# Nanobody mutants against a DUF6074 family protein

The starting design was a 124-residue nanobody (VHH) modelled on a DUF6074 family protein from Phyllobacteriaceae, possibly a single domain of it. All structures and binding effects here were inferred by computation, not observed.

Target: MQSTVTAFPLSRQQKLVRGIADVLRCKRGDDATLFWRDAAKALMQNLIARGVDARSAQDEVRGLFYAVMGEMEADVQAQKGRAPF

Starting design: QVKLEESGGGLVQAGGSLRLSCAASERSLSLYPMAWFRQAPGAEREFVAVIDVAFDEIYYADSVKGRFTISRDNAKVTVYLQMNNLKREDTAVYFCAVLREPGRLTAPESYDYWGQGTQVTVSS

In silico complex, binder last:
Amino acid sequence: MQSTVTAFPLSRQQKLVRGIADVLRCKRGDDATLFWRDAAKALMQNLIARGVDARSAQDEVRGLFYAVMGEMEADVQAQKGRAPF
Amino acid sequence: QVKLEESGGGLVQAGGSLRLSCAASERSLSLYPMAWFRQAPGAEREFVAVIDVAFDEIYYADSVKGRFTISRDNAKVTVYLQMNNLKREDTAVYFCAVLREPGRLTAPESYDYWGQGTQVTVSS
Repeated sequence: MQSTVTAFPLSRQQKLVRGIADVLRCKRGDDATLFWRDAAKALMQNLIARGVDARSAQDEVRGLFYAVMGEMEADVQAQKGRAPF
Repeated sequence: QVKLEESGGGLVQAGGSLRLSCAASERSLSLYPMAWFRQAPGAEREFVAVIDVAFDEIYYADSVKGRFTISRDNAKVTVYLQMNNLKREDTAVYFCAVLREPGRLTAPESYDYWGQGTQVTVSS
């Protein structure tokens, strides 16, 4: 069990969250779904390979999903705050 | 403002079929779980089905398994509920909902965004 593993907590790893959000921002429909599912699957497999149990790995990746979506929504709100000008 | 618009409800005889649709107004909702709940008169709102495209998961209430099918058109941000072999106990207002915060997929208290509902009435 590695205490320095990026698996815990994924949702707080700003570069990871931002990087995924940047890619998803440019994708639509099934492309966005497939990209997210592929990323989530890879992260899940990596966590399991490092000895994280399946339930904890799932919780981590689900937390990451909502952190990524929050990052995307924050970017939209910041742009709307500038929109009148 | 996020809007969820349900359609497809109506009156149908027992044994019949209906297809409900729920369209979300914003593309930003495209990856969030979308669910159907229903509320009969005098009852609490109950879970019917959920589709979680981000994790490729679908769940049904036991009372509708084998009769109802949830599906989603990700390009349109639209969720569907195909209801077959309808029974009188399926009579209810059906609500579409989106889960934007971490929570239990089958718990109505976890959902923040709700449509106005569409009436389904199953006659004998």

Numbering is sequential along each chain, not an antibody scheme. The nanobody sat on a mostly helical surface. Leu31 and Tyr32 of CDR1 and Ala54 and Phe55 of CDR2 gathered around target Phe65. CDR2 formed salt bridges with target Arg37 and Arg62, while CDR3 reached target Tyr66 and Glu73.

## R27G/P33V

In CDR1, Arg27 lay against the like-charged target Arg28, and Pro33 grazed target Tyr66. The predicted effect of replacing both was strongly negative, and the mutant could not be placed reliably. Adding a flexible glycine while removing a rigid proline may have loosened the loop, though neither mutation was tested alone.

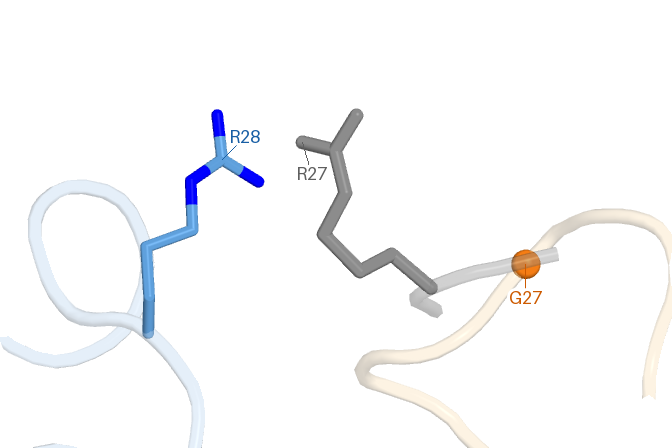
R27G near target Arg28, with the mutant laid onto the earlier pose; the old side chain is gray, the new one orange and target residues blue. Only one of the repeated predictions is pictured each time, with dashes for its possible hydrogen bonds; a bond that most other predictions lack is treated as absent in the text.

## S28F/D52N

Ser28 of CDR1 only brushed target Met69, and Asp52 of CDR2 formed a salt bridge with target Arg62. The mutant was expected to be a stronger binder and became the running best. Phe28 rested on target Glu73 and Val76, while Asn52 gave up the salt bridge. Elsewhere, binder Tyr113 took over from Tyr32 in hydrogen bonding to target Glu73. The ring's added coverage plausibly helped, but the two mutations were not separated.

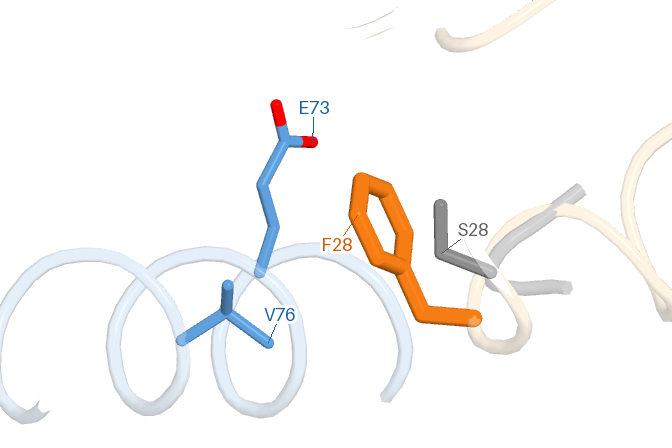
S28F with target Glu73 and Val76.

## L31Y

Leu31 nestled among target Leu24, Ala32, Thr33, Phe65 and Met69. Tyrosine here had a negative predicted effect. It retained only Ala32 and Met69 from that group, suggesting that a flat ring with a polar tip fitted this largely nonpolar pocket less well than branched leucine.

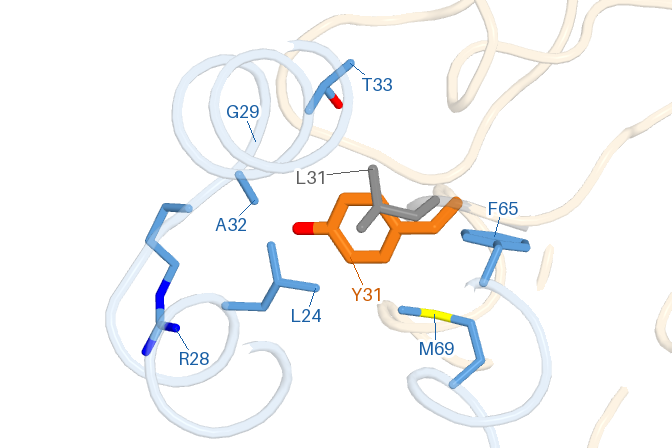
L31Y among target residues including Leu24, Thr33, Phe65 and Met69.

## E26M

Glu26 of CDR1 paired with target Lys80. Substituting methionine left predicted binding about the same, and the running best stood. Met26 lost the salt bridge and merely skimmed target Val76, while binder Tyr32 regained its hydrogen bond to target Glu73 in place of Tyr113. The peripheral ion pair may have been worth little, as is common where water competes.

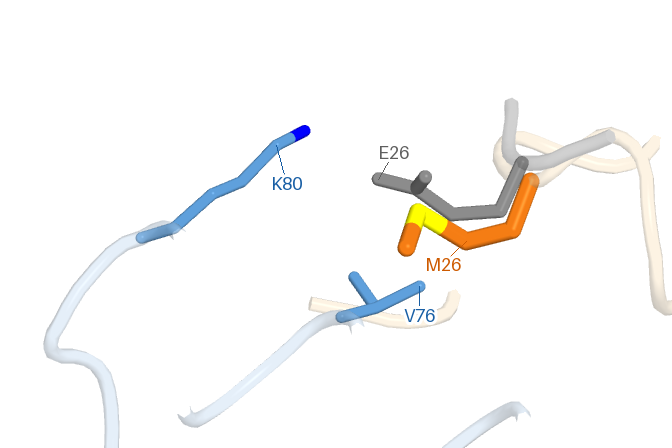
E26M with target Val76 and Lys80.

## P33Q/D56Y

Pro33 had slight contact with target Tyr66, and Asp56 of CDR2 lay along target Arg37 in a salt bridge. A much weaker binder was expected from this pair, with no dependable docking arrangement. Losing either the proline's backbone restraint or the aspartate's charge could have been responsible.

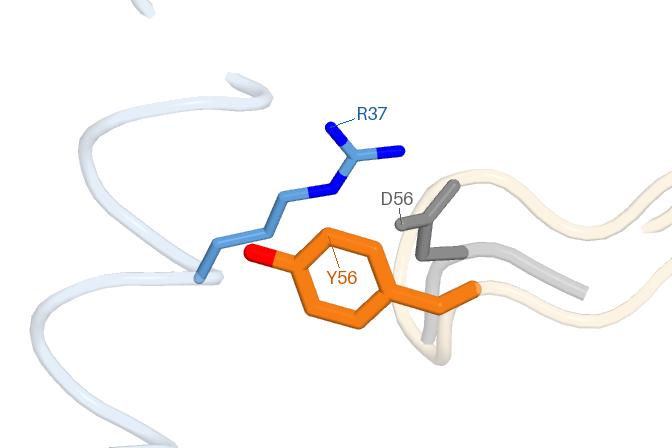
D56Y with target Arg37.

## L31W/V53D

Leu31 occupied its pocket, while Val53 of CDR2 touched target Thr33 and made a backbone hydrogen bond with target Arg37. The predicted effect was negative. Trp31 kept the pocket contacts and added target Trp36; Asp53 kept the hydrogen bond but left Thr33. Binder Glu26 also lost target Lys80. The bulky indole may have shifted CDR1, or the new carboxylate may have been costly to shield from water.

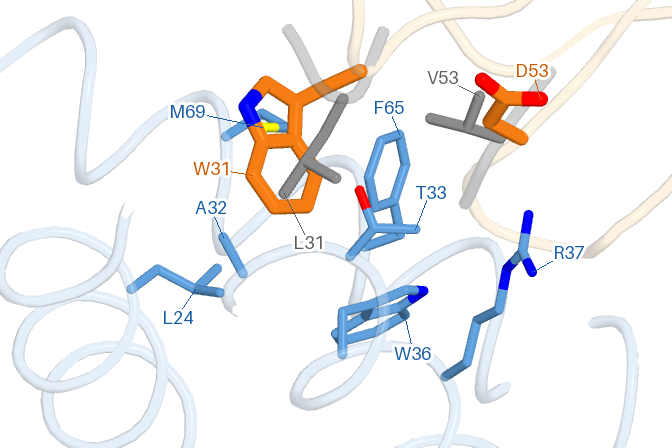
L31W and V53D with target residues including Thr33, Trp36, Arg37 and Phe65.

## F55Q/P102W

Phe55 sat among target Trp36, Val61, Arg62 and Phe65, and Pro102 of CDR3 leaned on target Tyr66. Predicted binding fell sharply, and the modelled position became uncertain. Polar glutamine was probably a poor substitute for a ring in such hydrophobic surroundings, although exchanging a compact proline for tryptophan could also have disrupted CDR3.

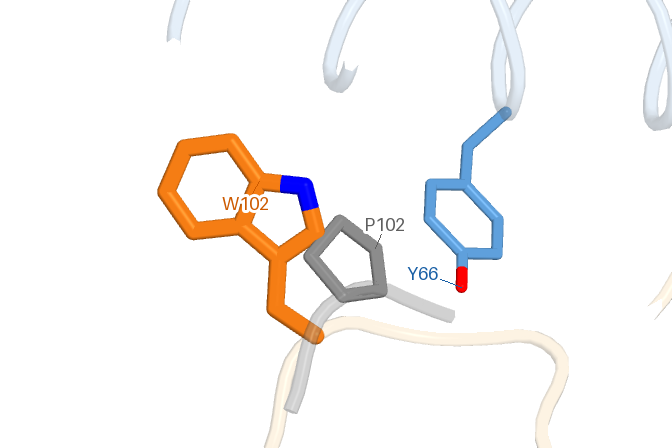
P102W near target Tyr66, with the mutant laid onto the earlier pose.

## E101R/Y113R

In CDR3, Glu101 scarcely reached target Tyr66, and Tyr113 hydrogen bonded to target Glu73. The predicted effect was positive, so both arginines were carried forward. Arg101 remained marginal and Arg113 had no persistent target contact, but binder Tyr32 recovered target Phe65 and its hydrogen bond to Glu73. The benefit may have been indirect, through Tyr32 or a more positive loop near that glutamate.

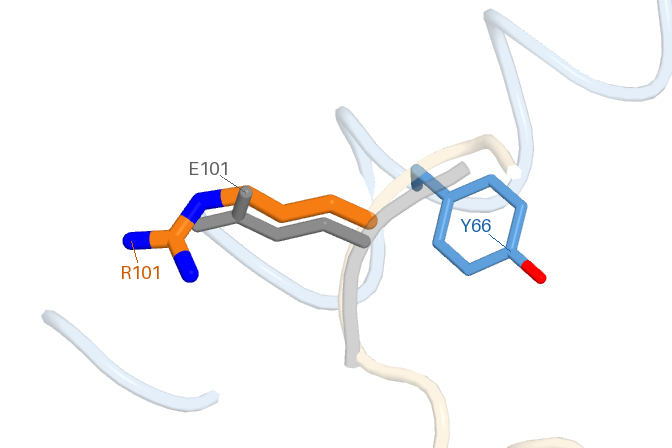
E101R with target Tyr66.

## F28Y/R101Y

Phe28 now covered target Met69, Glu73 and Val76, and Arg101 grazed target Tyr66. Two tyrosines made no appreciable difference to predicted binding and were not kept. Tyr28 held the same neighbours and added a hydrogen bond to Glu73, while Tyr101 stayed at the fringe. Either ring seemed to serve at position 28.

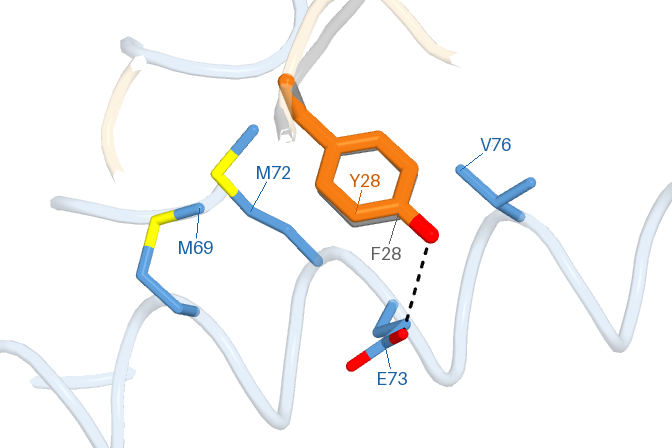
F28Y with target Met69, Met72, Glu73 and Val76.

## Y32I/A54D

Tyr32 spanned target Phe65, Tyr66, Met69 and Glu73, hydrogen bonding to the last. Ala54 touched target Phe65 and made a backbone hydrogen bond with target Trp36. The mutant was expected to be a far weaker binder, and no trustworthy complex emerged. A charge pressed against aromatic residues was a plausible cause, but the loss of the tyrosine could not be excluded.

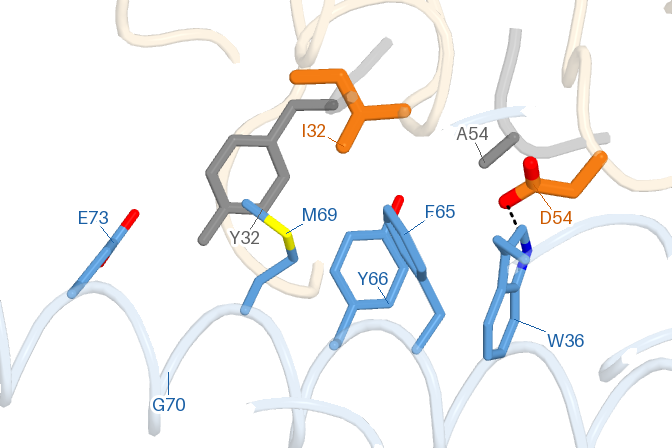
Y32I and A54D with target residues including Trp36, Phe65, Tyr66 and Glu73.

## Y32H/R101N

Tyr32 had those same broad contacts, and Arg101 only its light one with target Tyr66. The predicted effect was roughly neutral, leaving the running best in place. His32 touched just target Met69, and Asn101 stayed marginal. The contacts did not explain why so much could be given up so cheaply.

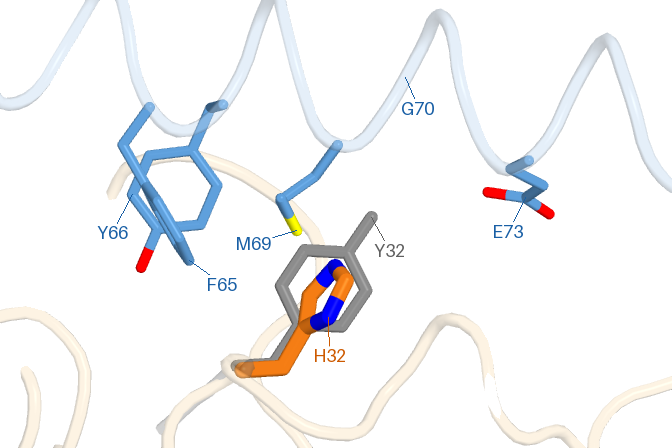
Y32H with target residues including Phe65, Tyr66, Met69 and Glu73.

## V53I

Val53 met target Thr33 and bonded through its backbone to target Arg37. Isoleucine was expected to bind about as well and was not adopted. The hydrogen bond survived, the Thr33 contact went, and framework Asn74 regained a contact with target Asp30. A backbone interaction would be largely indifferent to such a conservative swap.

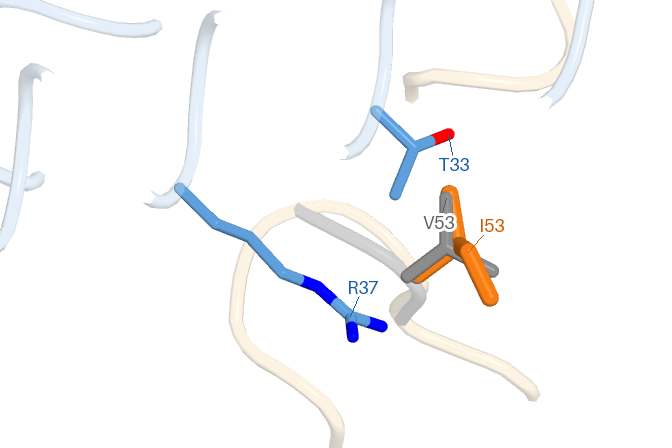
V53I with target Thr33 and Arg37.

## A54M/R101W

Ala54 lay beside target Trp36 and Phe65, and Arg101 at the edge of target Tyr66. Enlarging both had a strongly negative predicted effect. Met54 added target Thr33, and Trp101 engaged target Arg62 and Tyr66. However, binder Leu31 and Tyr32 lost target Phe65, and binder Phe55 lost target Val61. Extra bulk probably pried the central contacts apart. Position 54 was the likelier source, since 101 had tolerated varied residues, but this remained untested.

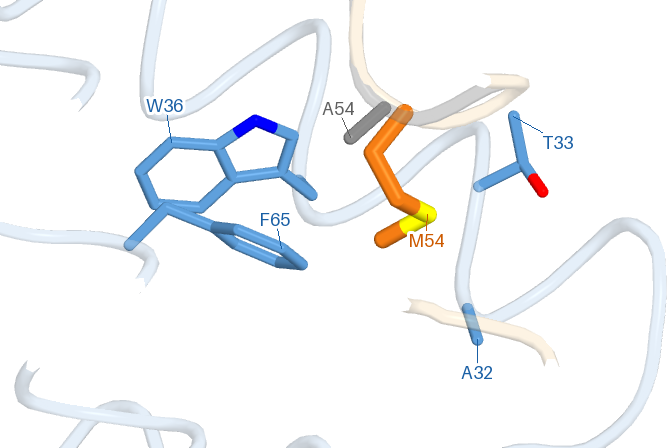
A54M with target Ala32, Thr33, Trp36 and Phe65.

## L31T

Leu31 still reached from target Leu24, Ala32 and Thr33 across to Phe65 and Met69. The threonine mutant was expected to be a weaker binder. Thr31 held only Phe65 and Met69, and binder Glu26 lost its salt bridge. Threonine was probably too short and polar to fill the pocket; together with the aromatic mutants, this pointed to leucine's size and shape.

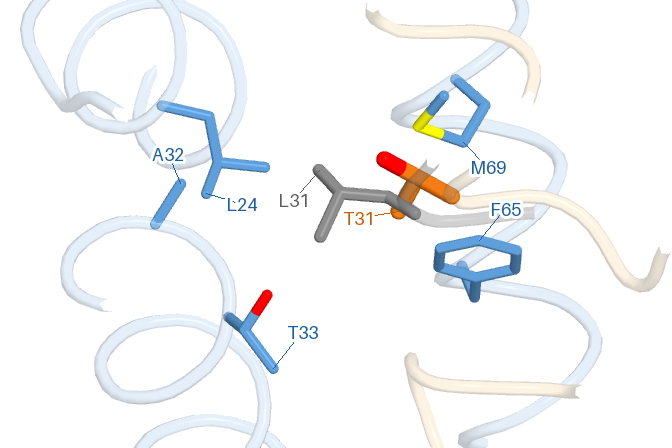
L31T with target Leu24, Ala32, Thr33, Phe65 and Met69.

## R27D

Arg27 remained against target Arg28, positive beside positive. Reversing its charge had a positive predicted effect, and this mutant became the running best. Asp27 formed a salt bridge with Arg28. Binder Glu26 gained target Val76, Phe28 gained target Met72, and framework Arg72 paired with target Asp30. Turning repulsion into attraction probably let this side of the nanobody settle closer.

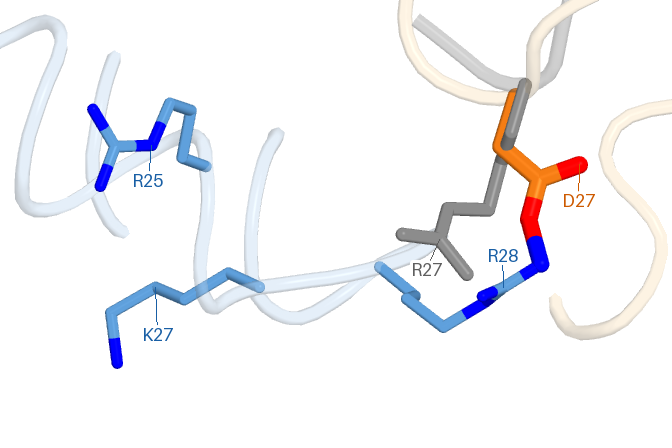
R27D with target Arg25, Lys27 and Arg28.

## F28M/F55L

Phe28 covered target Met69, Met72, Glu73 and Val76, while Phe55 contacted target Trp36, Val61, Arg62 and Phe65. Without the two rings, a much weaker binder was expected. The nanobody adopted a different pose, with Met28 making no lasting contact and Leu55 lying on target Tyr66. Hydrophobic character alone apparently could not hold the original orientation, though each mutation's share was unknown.

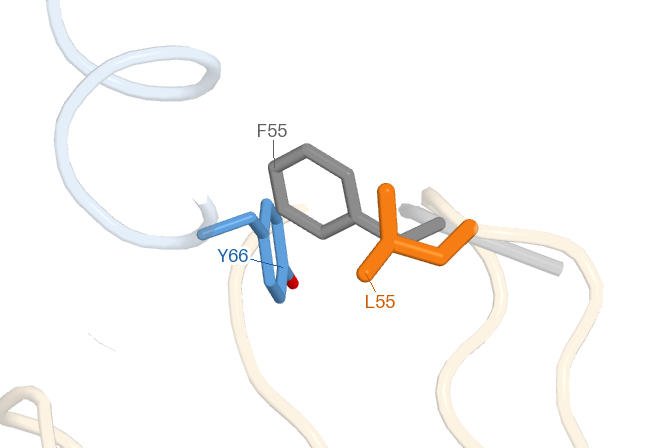
F55L with target Tyr66, with the old binder laid onto the new pose.

## F28L

Phe28 lay across the target helix from Met69 to Val76. The predicted effect of leucine was negative. Leu28 kept target Met69, Met72 and Glu73 but fell short of Val76. Binder Glu26 also lost Val76, and framework Arg72 released target Asp30 and Thr33. This single mutation suggested that the breadth of an aromatic ring mattered here.

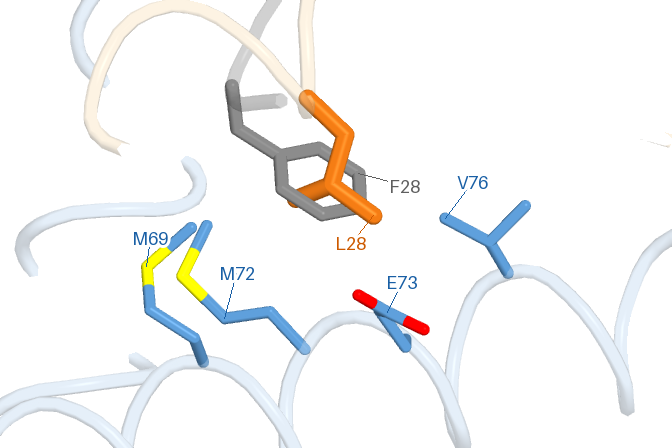
F28L with target Met69, Met72, Glu73 and Val76.

## D56A/E57A

Asp56 and Glu57 of CDR2 formed salt bridges with target Arg37 and Arg62, respectively. The double alanine mutant was expected to bind more weakly. Ala56 only brushed Arg37, and Ala57 lost regular contact with the target. As no other contacts changed, at least one of these ion pairs probably contributed.

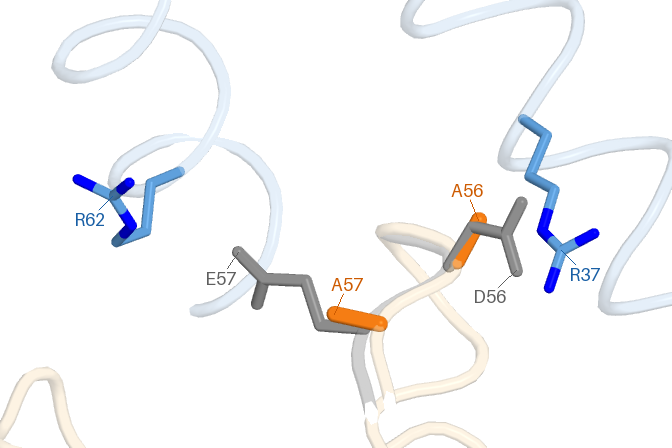
D56A and E57A with target Arg37 and Arg62.

## Y32V/D56N

Tyr32 touched target Phe65, Tyr66, Met69 and Glu73, and Asp56 paired with target Arg37. The predicted effect was negative and large. Val32 retained Phe65 and Met69 but lost Tyr66 and Glu73, while neutral Asn56 hardly met Arg37. Binder Val53 also left target Thr33. Given that histidine had been tolerated at 32, the cost may have come from losing a ring there, the charge at 56, or both.

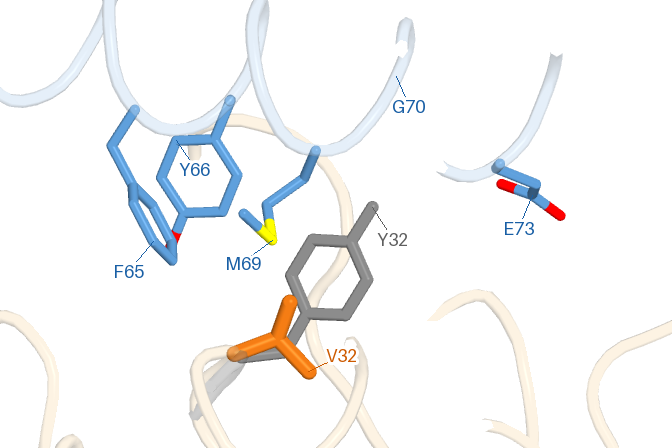
Y32V with target residues including Phe65, Tyr66, Met69 and Glu73.

## The final design

The best design overall carried R27D/S28F/D52N/E101R/Y113R. It was expected to be a much stronger binder than the start, and its interface was modelled with confidence.

Final design: QVKLEESGGGLVQAGGSLRLSCAASEDFLSLYPMAWFRQAPGAEREFVAVINVAFDEIYYADSVKGRFTISRDNAKVTVYLQMNNLKREDTAVYFCAVLRRPGRLTAPESYDRWGQGTQVTVSS

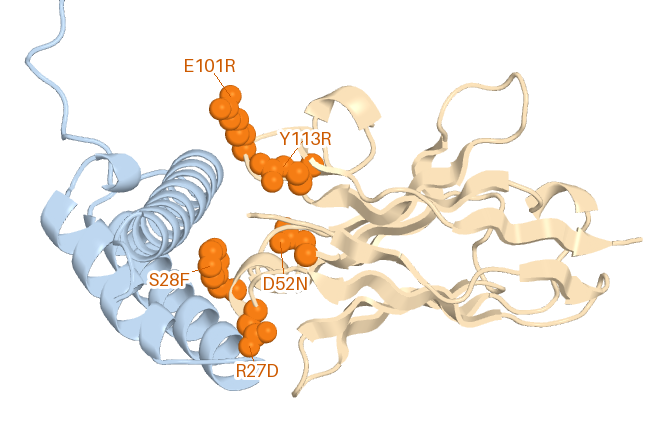
The final complex, with the target pale blue, the binder pale orange and side chains that differ from the start as orange spheres.

## What this target wants

The predictions favored a closely fitted hydrophobic centre bordered by complementary charges. The clearest evidence came from single mutations in the binder's CDR1: aspartate at 27 facing target Arg28, an aromatic ring at 28 over the helix from target Met69 to Val76, and leucine at 31 in the pocket between target Leu24 and Phe65.

Paired mutations gave less certain support for a ring at binder position 32, a small residue at 54, and phenylalanine at 55 against target Trp36, Val61 and Phe65. They also favored keeping acids at 56 and 57 opposite target Arg37 and Arg62, and prolines at 33 and 102. Binder positions 26 and 101 appeared permissive, and 53 accepted valine or isoleucine.

The predictions argued against a positive charge beside target Arg28, a smaller or bulkier replacement for binder Leu31, loss of the binder's aromatic rings, and charge or bulk at binder position 54. Added contacts did not by themselves improve predicted binding, particularly when those around target Phe65 were lost in exchange.